# Designing a minibinder for a PIN domain nuclease

The target is a PIN domain nuclease.

Target sequence: MRFLLDTHAFLWWMNDNKRLSDTVRFQIIAAEATFVSAATAWEIATKFRLGKLPEAAAFAHELPARIEAVGFNELAVTVAHGQLAGELHGAPADPFDRMLIAQARLEGLTLISNEALFDMHGIDRLW

Starting binder: ERRLRKLAAKLAEAYAAFLEAIKEFFKGDINSSDNSFDLKKARKELKEAAREFAKEAKKDKDPKEIKKLVKKFFKEAKLDRDDDDDDDDDLW

The predicted pose of the binder on its target:
């Protein structure tokens, strides 16, 4: 399986947080590939700069190196991703979450997220 | 069973080595190409160990035993995740 981490799942992985269960951690380790979106990097850098995400202090300024070190893949944002993210009907309103949904759908990735609300957009979600 | 337990032990060893390699990579100087090689090797071995365990676990669909082994492997890798084990009957 090929995964896309939502921003919370990525943060919980990096911080060894129990909110990300051992079962999900094992599936990430065993996956064919795990992706981290440029949208997640943008969200983390923004919130860290604004003082809203202190738990990212260890990695917020070196995200490419940290992503590479843990064996994850970067996922660039395309125009098609942006268009679909803008076109989604209904929730969520958060533009970062909408981008992750769009990317998961267009790239055929299973989204690692505890947000059951995202299921309304026809993605595969694991939690 | 015995093979799955052996694979779980191998997985725990590989995960501990991976965590150590990450620590050394980010402790080291930026010119530590040996640490980069060691990290890449540890990642590869971890992924292979996890895939072997997953293949064997698929042959035996006892989710409770698989959950116990997964939890045990994380403990042996010395992750401090042992406080408050939430109810998690559906492992897979």

Nothing here was tested in a laboratory, so every structure and every effect on binding is a computed prediction.

## Around the target's Val70 and Phe26

Problem: Would a variant with p.Phe18Tyr and p.Arg43Lys bind better or worse than the starting binder, our first template?

Solution: Far worse, by prediction. In the template, Phe18 of helix 1 rests on the target's Val70, while Arg43 of helix 2 hydrogen-bonds to the target's Glu68 backbone and lies against Gly71. The variant has no reliable bound model. Tyrosine's hydroxyl may suit the nonpolar contact poorly, or lysine may lack arginine's reach, but the two effects cannot be separated.

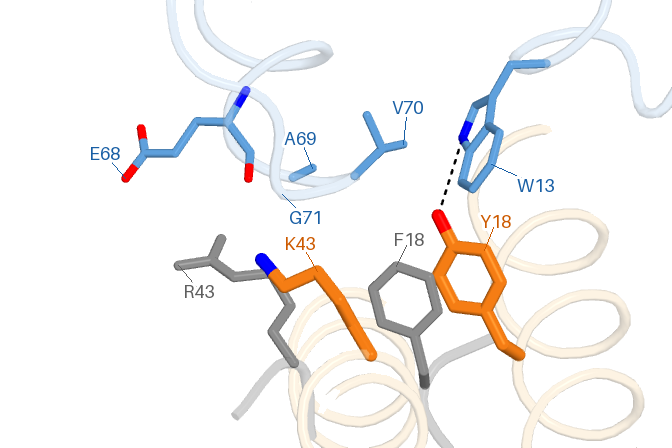
Substitutions p.Phe18Tyr and p.Arg43Lys near the target's Glu68, Val70 and Gly71, with old side chains gray, new ones orange and target residues blue. Only one of the repeated predictions is pictured each time, with dashes for its possible hydrogen bonds; the text goes by what most predictions agree on, which may be fewer bonds.

Problem: Does the p.Phe73Met variant bind more tightly than the template?

Solution: Yes, it is predicted to bind far more tightly, and it becomes the template. Phe73, in helix 3, leans on the target's Phe26, whereas Met73 makes no lasting target contact. The binder's Arg81 also loses its packing and salt bridge with the target's Asp16. These losses do not explain the gain.

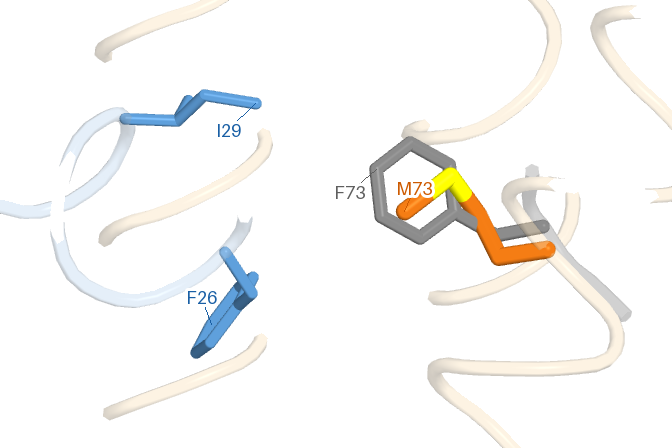
Substitution p.Phe73Met beside the target's Phe26 and Ile29.

Problem: Would you expect p.Leu11Pro to help the binder engage the target?

Solution: No, it should hinder engagement. Leu11 in helix 1 touches the target's Phe26, and proline gives up that contact. The binder's Ala50 and Met73 pick up contacts with that ring and Arg51 with the target's Ala30, while Ala50 leaves the target's Ile29. Proline lacks the backbone NH that a helix needs, so it may also distort helix 1.

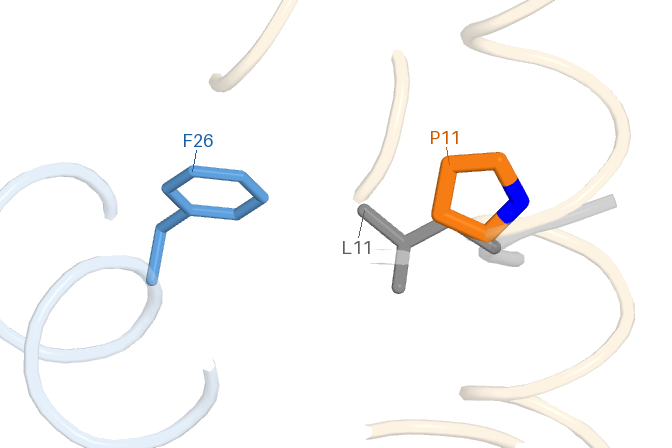
Substitution p.Leu11Pro near the target's Phe26.

## Helix 2 and its neighbours

Problem: What is the verdict on p.Ala50Trp?

Solution: Strongly unfavourable, with much weaker predicted binding. Ala50 in helix 2 sits against the target's Ile29 and Ala30, and with tryptophan no convincing complex emerges. A methyl group allows a close approach that a large double ring probably blocks.

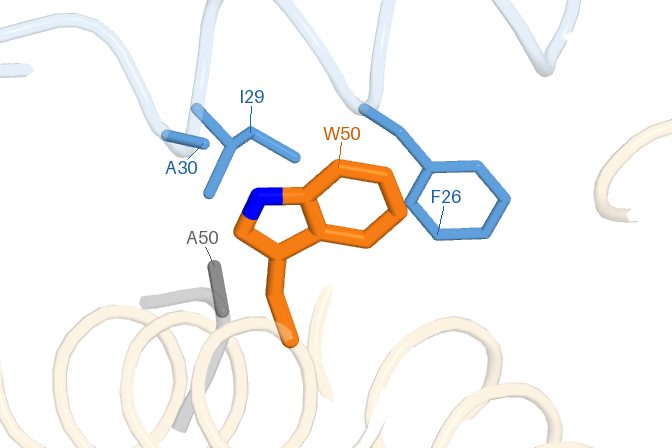
Substitution p.Ala50Trp facing the target's Phe26, Ile29 and Ala30.

Problem: Is a variant with p.Phe26Val and p.Ala54Met worth ordering in place of the template?

Solution: No, predicted binding drops sharply. The binder's own Phe26, in helix 1, packs against the target's Arg66 and Ala69. In the variant the binder shifts, and Val26 only grazes the target's Met14, Asn15 and Ala58. Met54 in helix 2 keeps alanine's contact with the target's Phe26.

The binder's Phe18 moves from the target's Val70 to Trp13, Tyr15 gains a hydrogen bond to the target's Asp22, and the binder's Leu39 and Arg43 lose their contact with Ala69 and backbone bond to Glu68, respectively. A lost aromatic anchor or crowding at position 54 could be responsible.

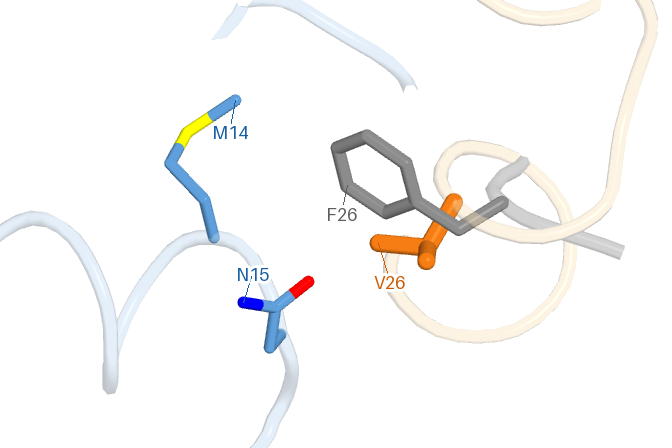
Substitution p.Phe26Val near the target's Met14 and Asn15, with the template overlaid on the variant's pose.

Problem: Does p.Ala50Met give tighter binding than the template?

Solution: No, computed binding is far weaker. Where the binder's Ala50 fits against the target's Ile29 and Ala30, methionine yields no dependable pose. Since both a flexible chain and a rigid ring fare badly here, the likely limit is size.

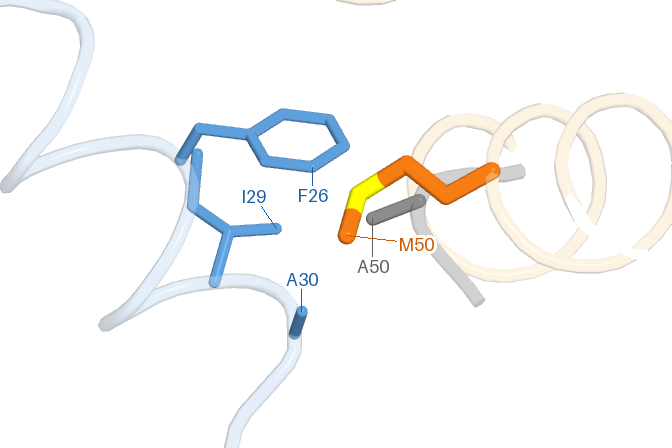
Substitution p.Ala50Met facing the target's Phe26, Ile29 and Ala30.

Problem: Would you expect p.Arg51Leu with p.Val70Ile to help engagement?

Solution: Yes, the pair should help, and this variant becomes the template. Arg51 in helix 2 only brushes the target's Ala30, Ala31 and Glu32, whereas Leu51 settles onto Ala30. In helix 3, the binder's Ile70 keeps valine's contacts with the target's Asp22 and Phe26 while adding a carbon. Either could improve nonpolar packing, and neither is tested alone.

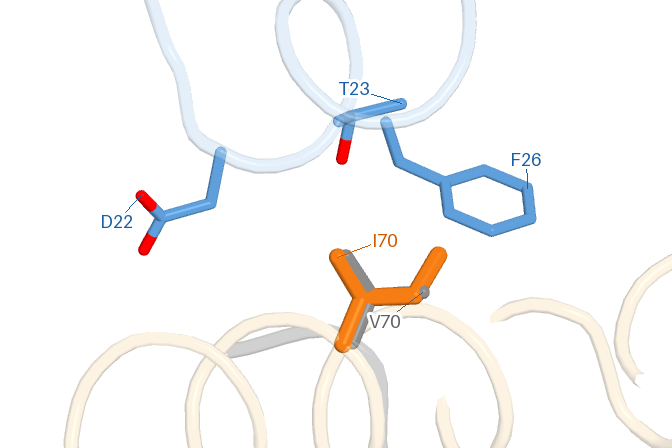
Substitution p.Val70Ile beside the target's Asp22, Thr23 and Phe26.

## The interface and its surroundings

Problem: What is the verdict on p.Glu76Val?

Solution: Favourable: predicted binding improves, and the substitution joins the template. Neither glutamate nor valine at this helix 3 position holds a contact with the target. The effect may be indirect, through the binder's charge or internal packing, but the contacts give no answer.

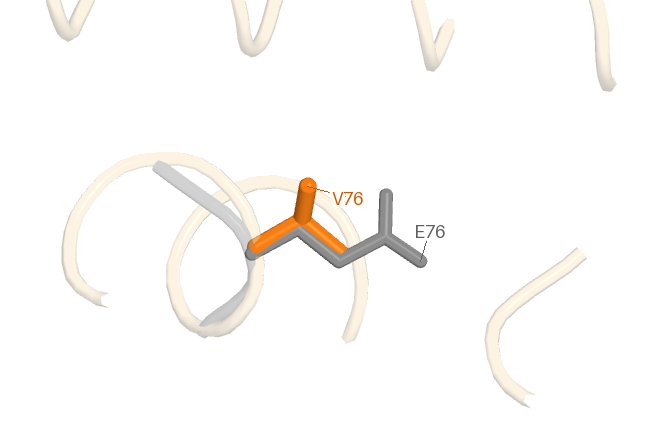
Substitution p.Glu76Val, with no target residue near enough to draw.

Problem: Would the p.Phe53Trp variant be a better or worse binder to order?

Solution: Much worse, according to the prediction. Both rings at this helix 2 position meet the target's Phe26, but contacts change elsewhere. The binder's Phe18 trades the target's Val70 for Trp13, and the binder's Phe26 leaves the target's Ala65 and Ala69. The binder's Phe25 gains packing and a backbone hydrogen bond with the target's Arg66. The larger ring seems to keep its own contact at the cost of displacing helix 1.

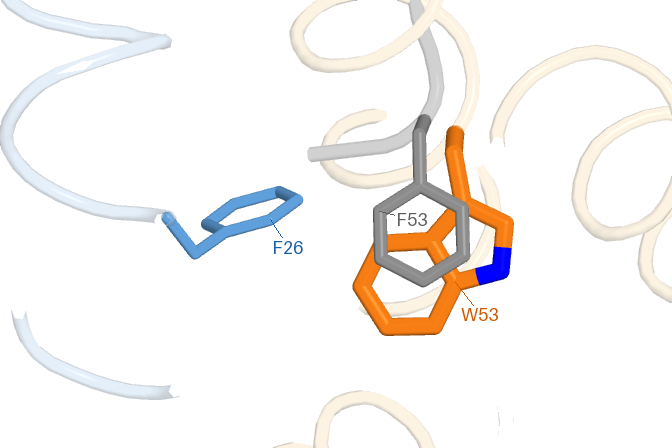
Substitution p.Phe53Trp beside the target's Phe26.

Problem: Does the p.Lys47Leu variant bind more tightly?

Solution: No, modelled binding is far weaker. Lys47 reaches from helix 2 to hydrogen-bond with the backbone of the target's loop residues Ala31 and Glu32. Leucine cannot donate such bonds, and the variant finds no trustworthy placement. The lysine probably helps fix the binder in position.

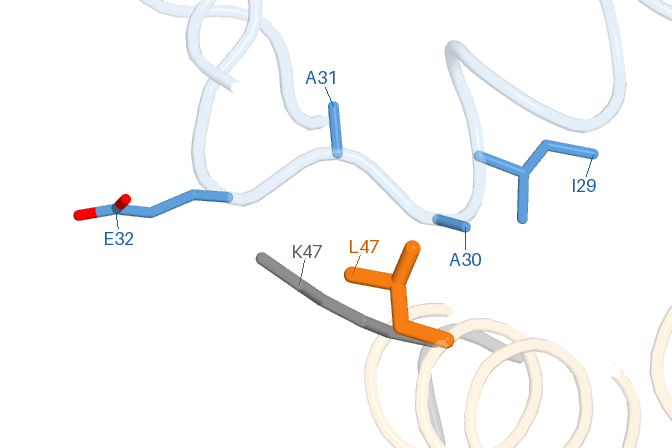
Substitution p.Lys47Leu near the target's Ile29, Ala30, Ala31 and Glu32, with the variant overlaid on the template's pose.

Problem: Would you expect p.Asp89Ala to help engagement?

Solution: No, predicted engagement seems unaffected, and the template keeps Asp89. This residue lies in the binder's acidic tail, where neither side chain contacts the target consistently. One charge fewer here appears to matter little.

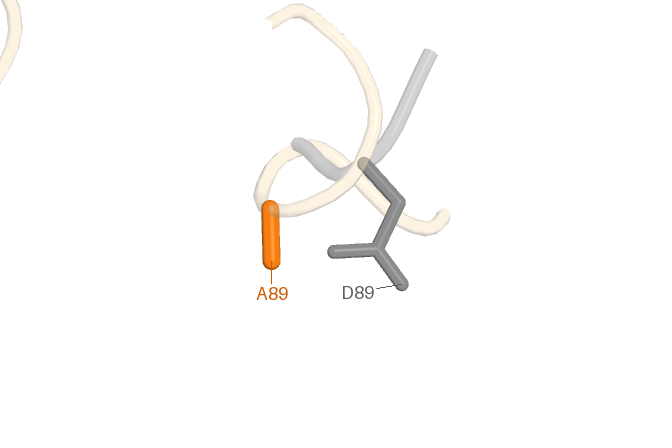
Substitution p.Asp89Ala, with no target residue within drawing range.

Problem: What is the verdict on p.Phe74Tyr?

Solution: Unfavourable, with weaker predicted binding. Phe74 in helix 3 nestles among the target's Asp22, Arg25, Phe26 and Ile29. Tyrosine keeps the other contacts but exchanges packing on Phe26 for a hydrogen bond to its backbone. Burying a hydroxyl means stripping away water, and the new bond may not repay that cost.

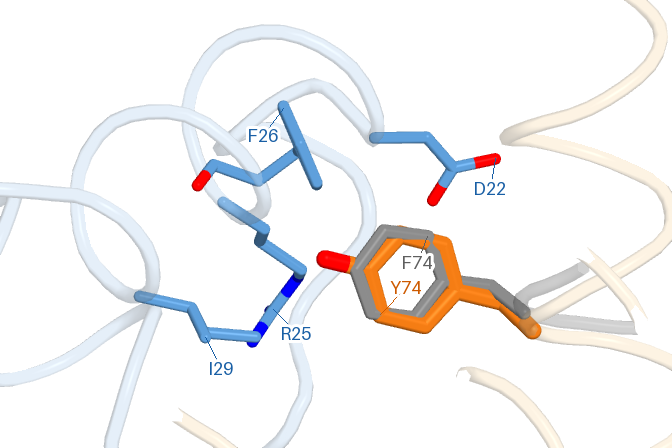
Substitution p.Phe74Tyr among the target's Asp22, Arg25, Phe26 and Ile29.

Problem: Should the p.Ile22Gly variant be ordered in preference to the template?

Solution: No, its predicted binding is far poorer. Ile22 in helix 1 only skims the target's Ala69 and Val70. Glycine loses even that, although the binder's Phe25 gains a contact with Ala69. So small a contact hardly explains the drop. Glycine may instead loosen the helix or leave a cavity in the binder.

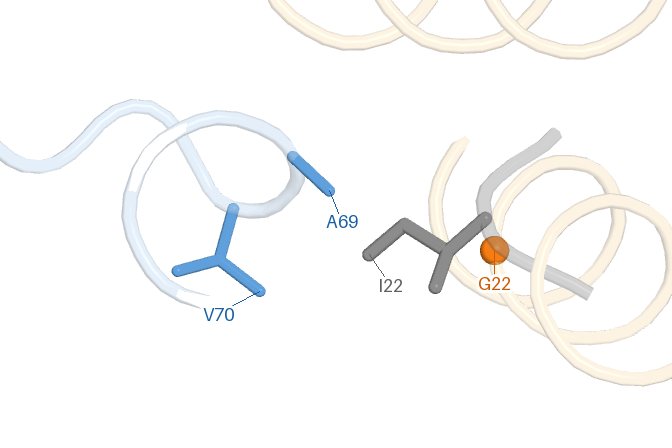
Substitution p.Ile22Gly near the target's Ala69 and Val70.

Problem: Does p.Asn31Gly tighten binding?

Solution: No, computed binding is essentially unchanged, and Asn31 stays. Neither residue has a stable target contact from this binder loop, and loops generally accommodate glycine more easily than helices do.

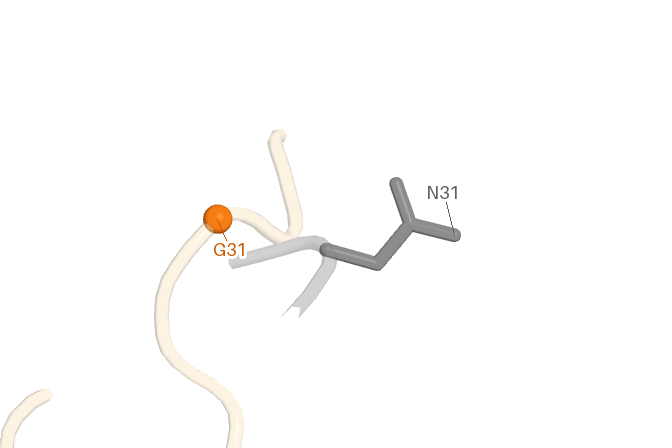
Substitution p.Asn31Gly, with no target residue close enough to show.

## Facing the target's Ile29

Problem: Would you expect p.Leu46Arg to help the binder engage?

Solution: No, it should hinder engagement severely. Leu46 in helix 2 makes a hydrophobic contact with the target's Ile29, and the arginine variant has no credible bound structure. A charged group is probably costly to bury against this nonpolar side chain.

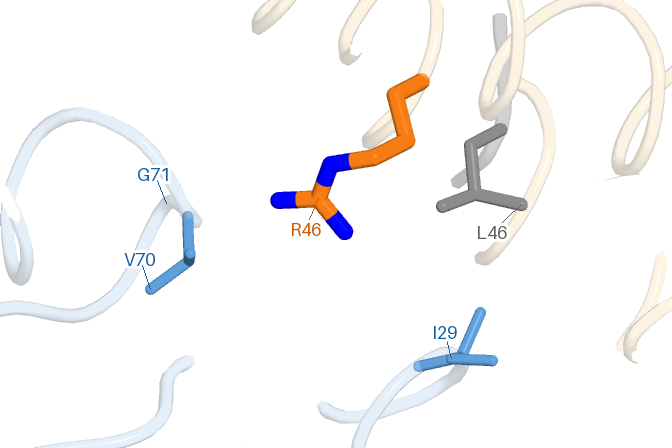
Substitution p.Leu46Arg near the target's Ile29, Val70 and Gly71.

Problem: What is the verdict on p.Leu46Lys?

Solution: Very unfavourable, with far weaker predicted binding. Lysine, too, replaces leucine's contact with the target's Ile29 and leaves the pose unresolved. It is slimmer than arginine but also long and positively charged, which suggests that this site needs a compact, nonpolar residue.

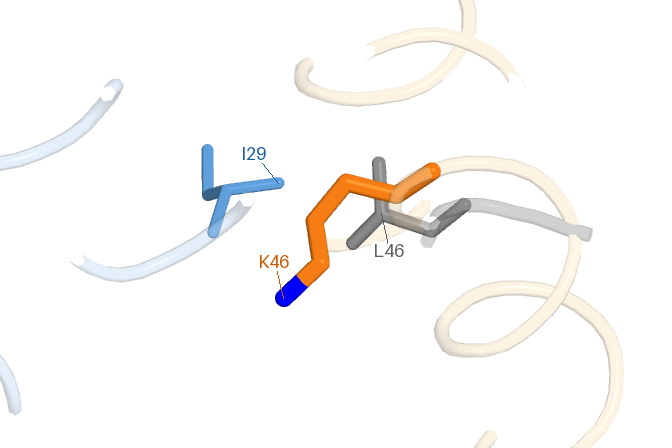
Substitution p.Leu46Lys beside the target's Ile29.

## The assembled interface

The best design carries p.Arg51Leu, p.Val70Ile, p.Phe73Met and p.Glu76Val. It is predicted to bind far better than the starting binder, and its interface is modelled with confidence.

Final binder: ERRLRKLAAKLAEAYAAFLEAIKEFFKGDINSSDNSFDLKKARKELKEAALEFAKEAKKDKDPKEIKKLIKKMFKVAKLDRDDDDDDDDDLW

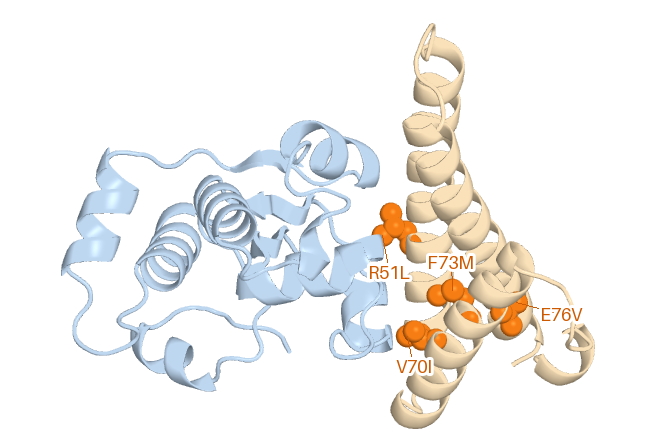
The final complex, with the target pale blue, the binder pale orange and the side chains that differ from the start as orange spheres.

The predictions favor a nonpolar cover for the target's Phe26 and Ile29. The binder's Leu11, Phe53, Ala54, Ile70 and Phe74 surround the former, and its Tyr15, Leu46, Ala50 and Phe74 meet the latter. Fit matters: position 50 does best small, position 46 hydrophobic, and positions 53 and 74 as phenylalanine. Methionine is preferred to phenylalanine at 73 and valine to glutamate at 76, for reasons the contacts do not reveal, while Leu51 and Ile70 are supported only as a pair.

On a second patch, the binder's hydrophobic Phe18, Phe26 and Leu39 cover the target's Ala65, Arg66, Ala69 and Val70. Long, basic side chains supply the polar links: the binder's Arg43 to the target's Glu68 backbone, Lys47 to the Ala31 and Glu32 backbone, and Lys78 to Asp16 by a salt bridge. Of these three, only Lys47 is tested alone.

The predictions argue against extra bulk at binder positions 50 and 53, positive charge at 46, a hydroxyl at 74, loss of the hydrogen-bond donor at 47, and helix-weakening proline at 11 or glycine at 22.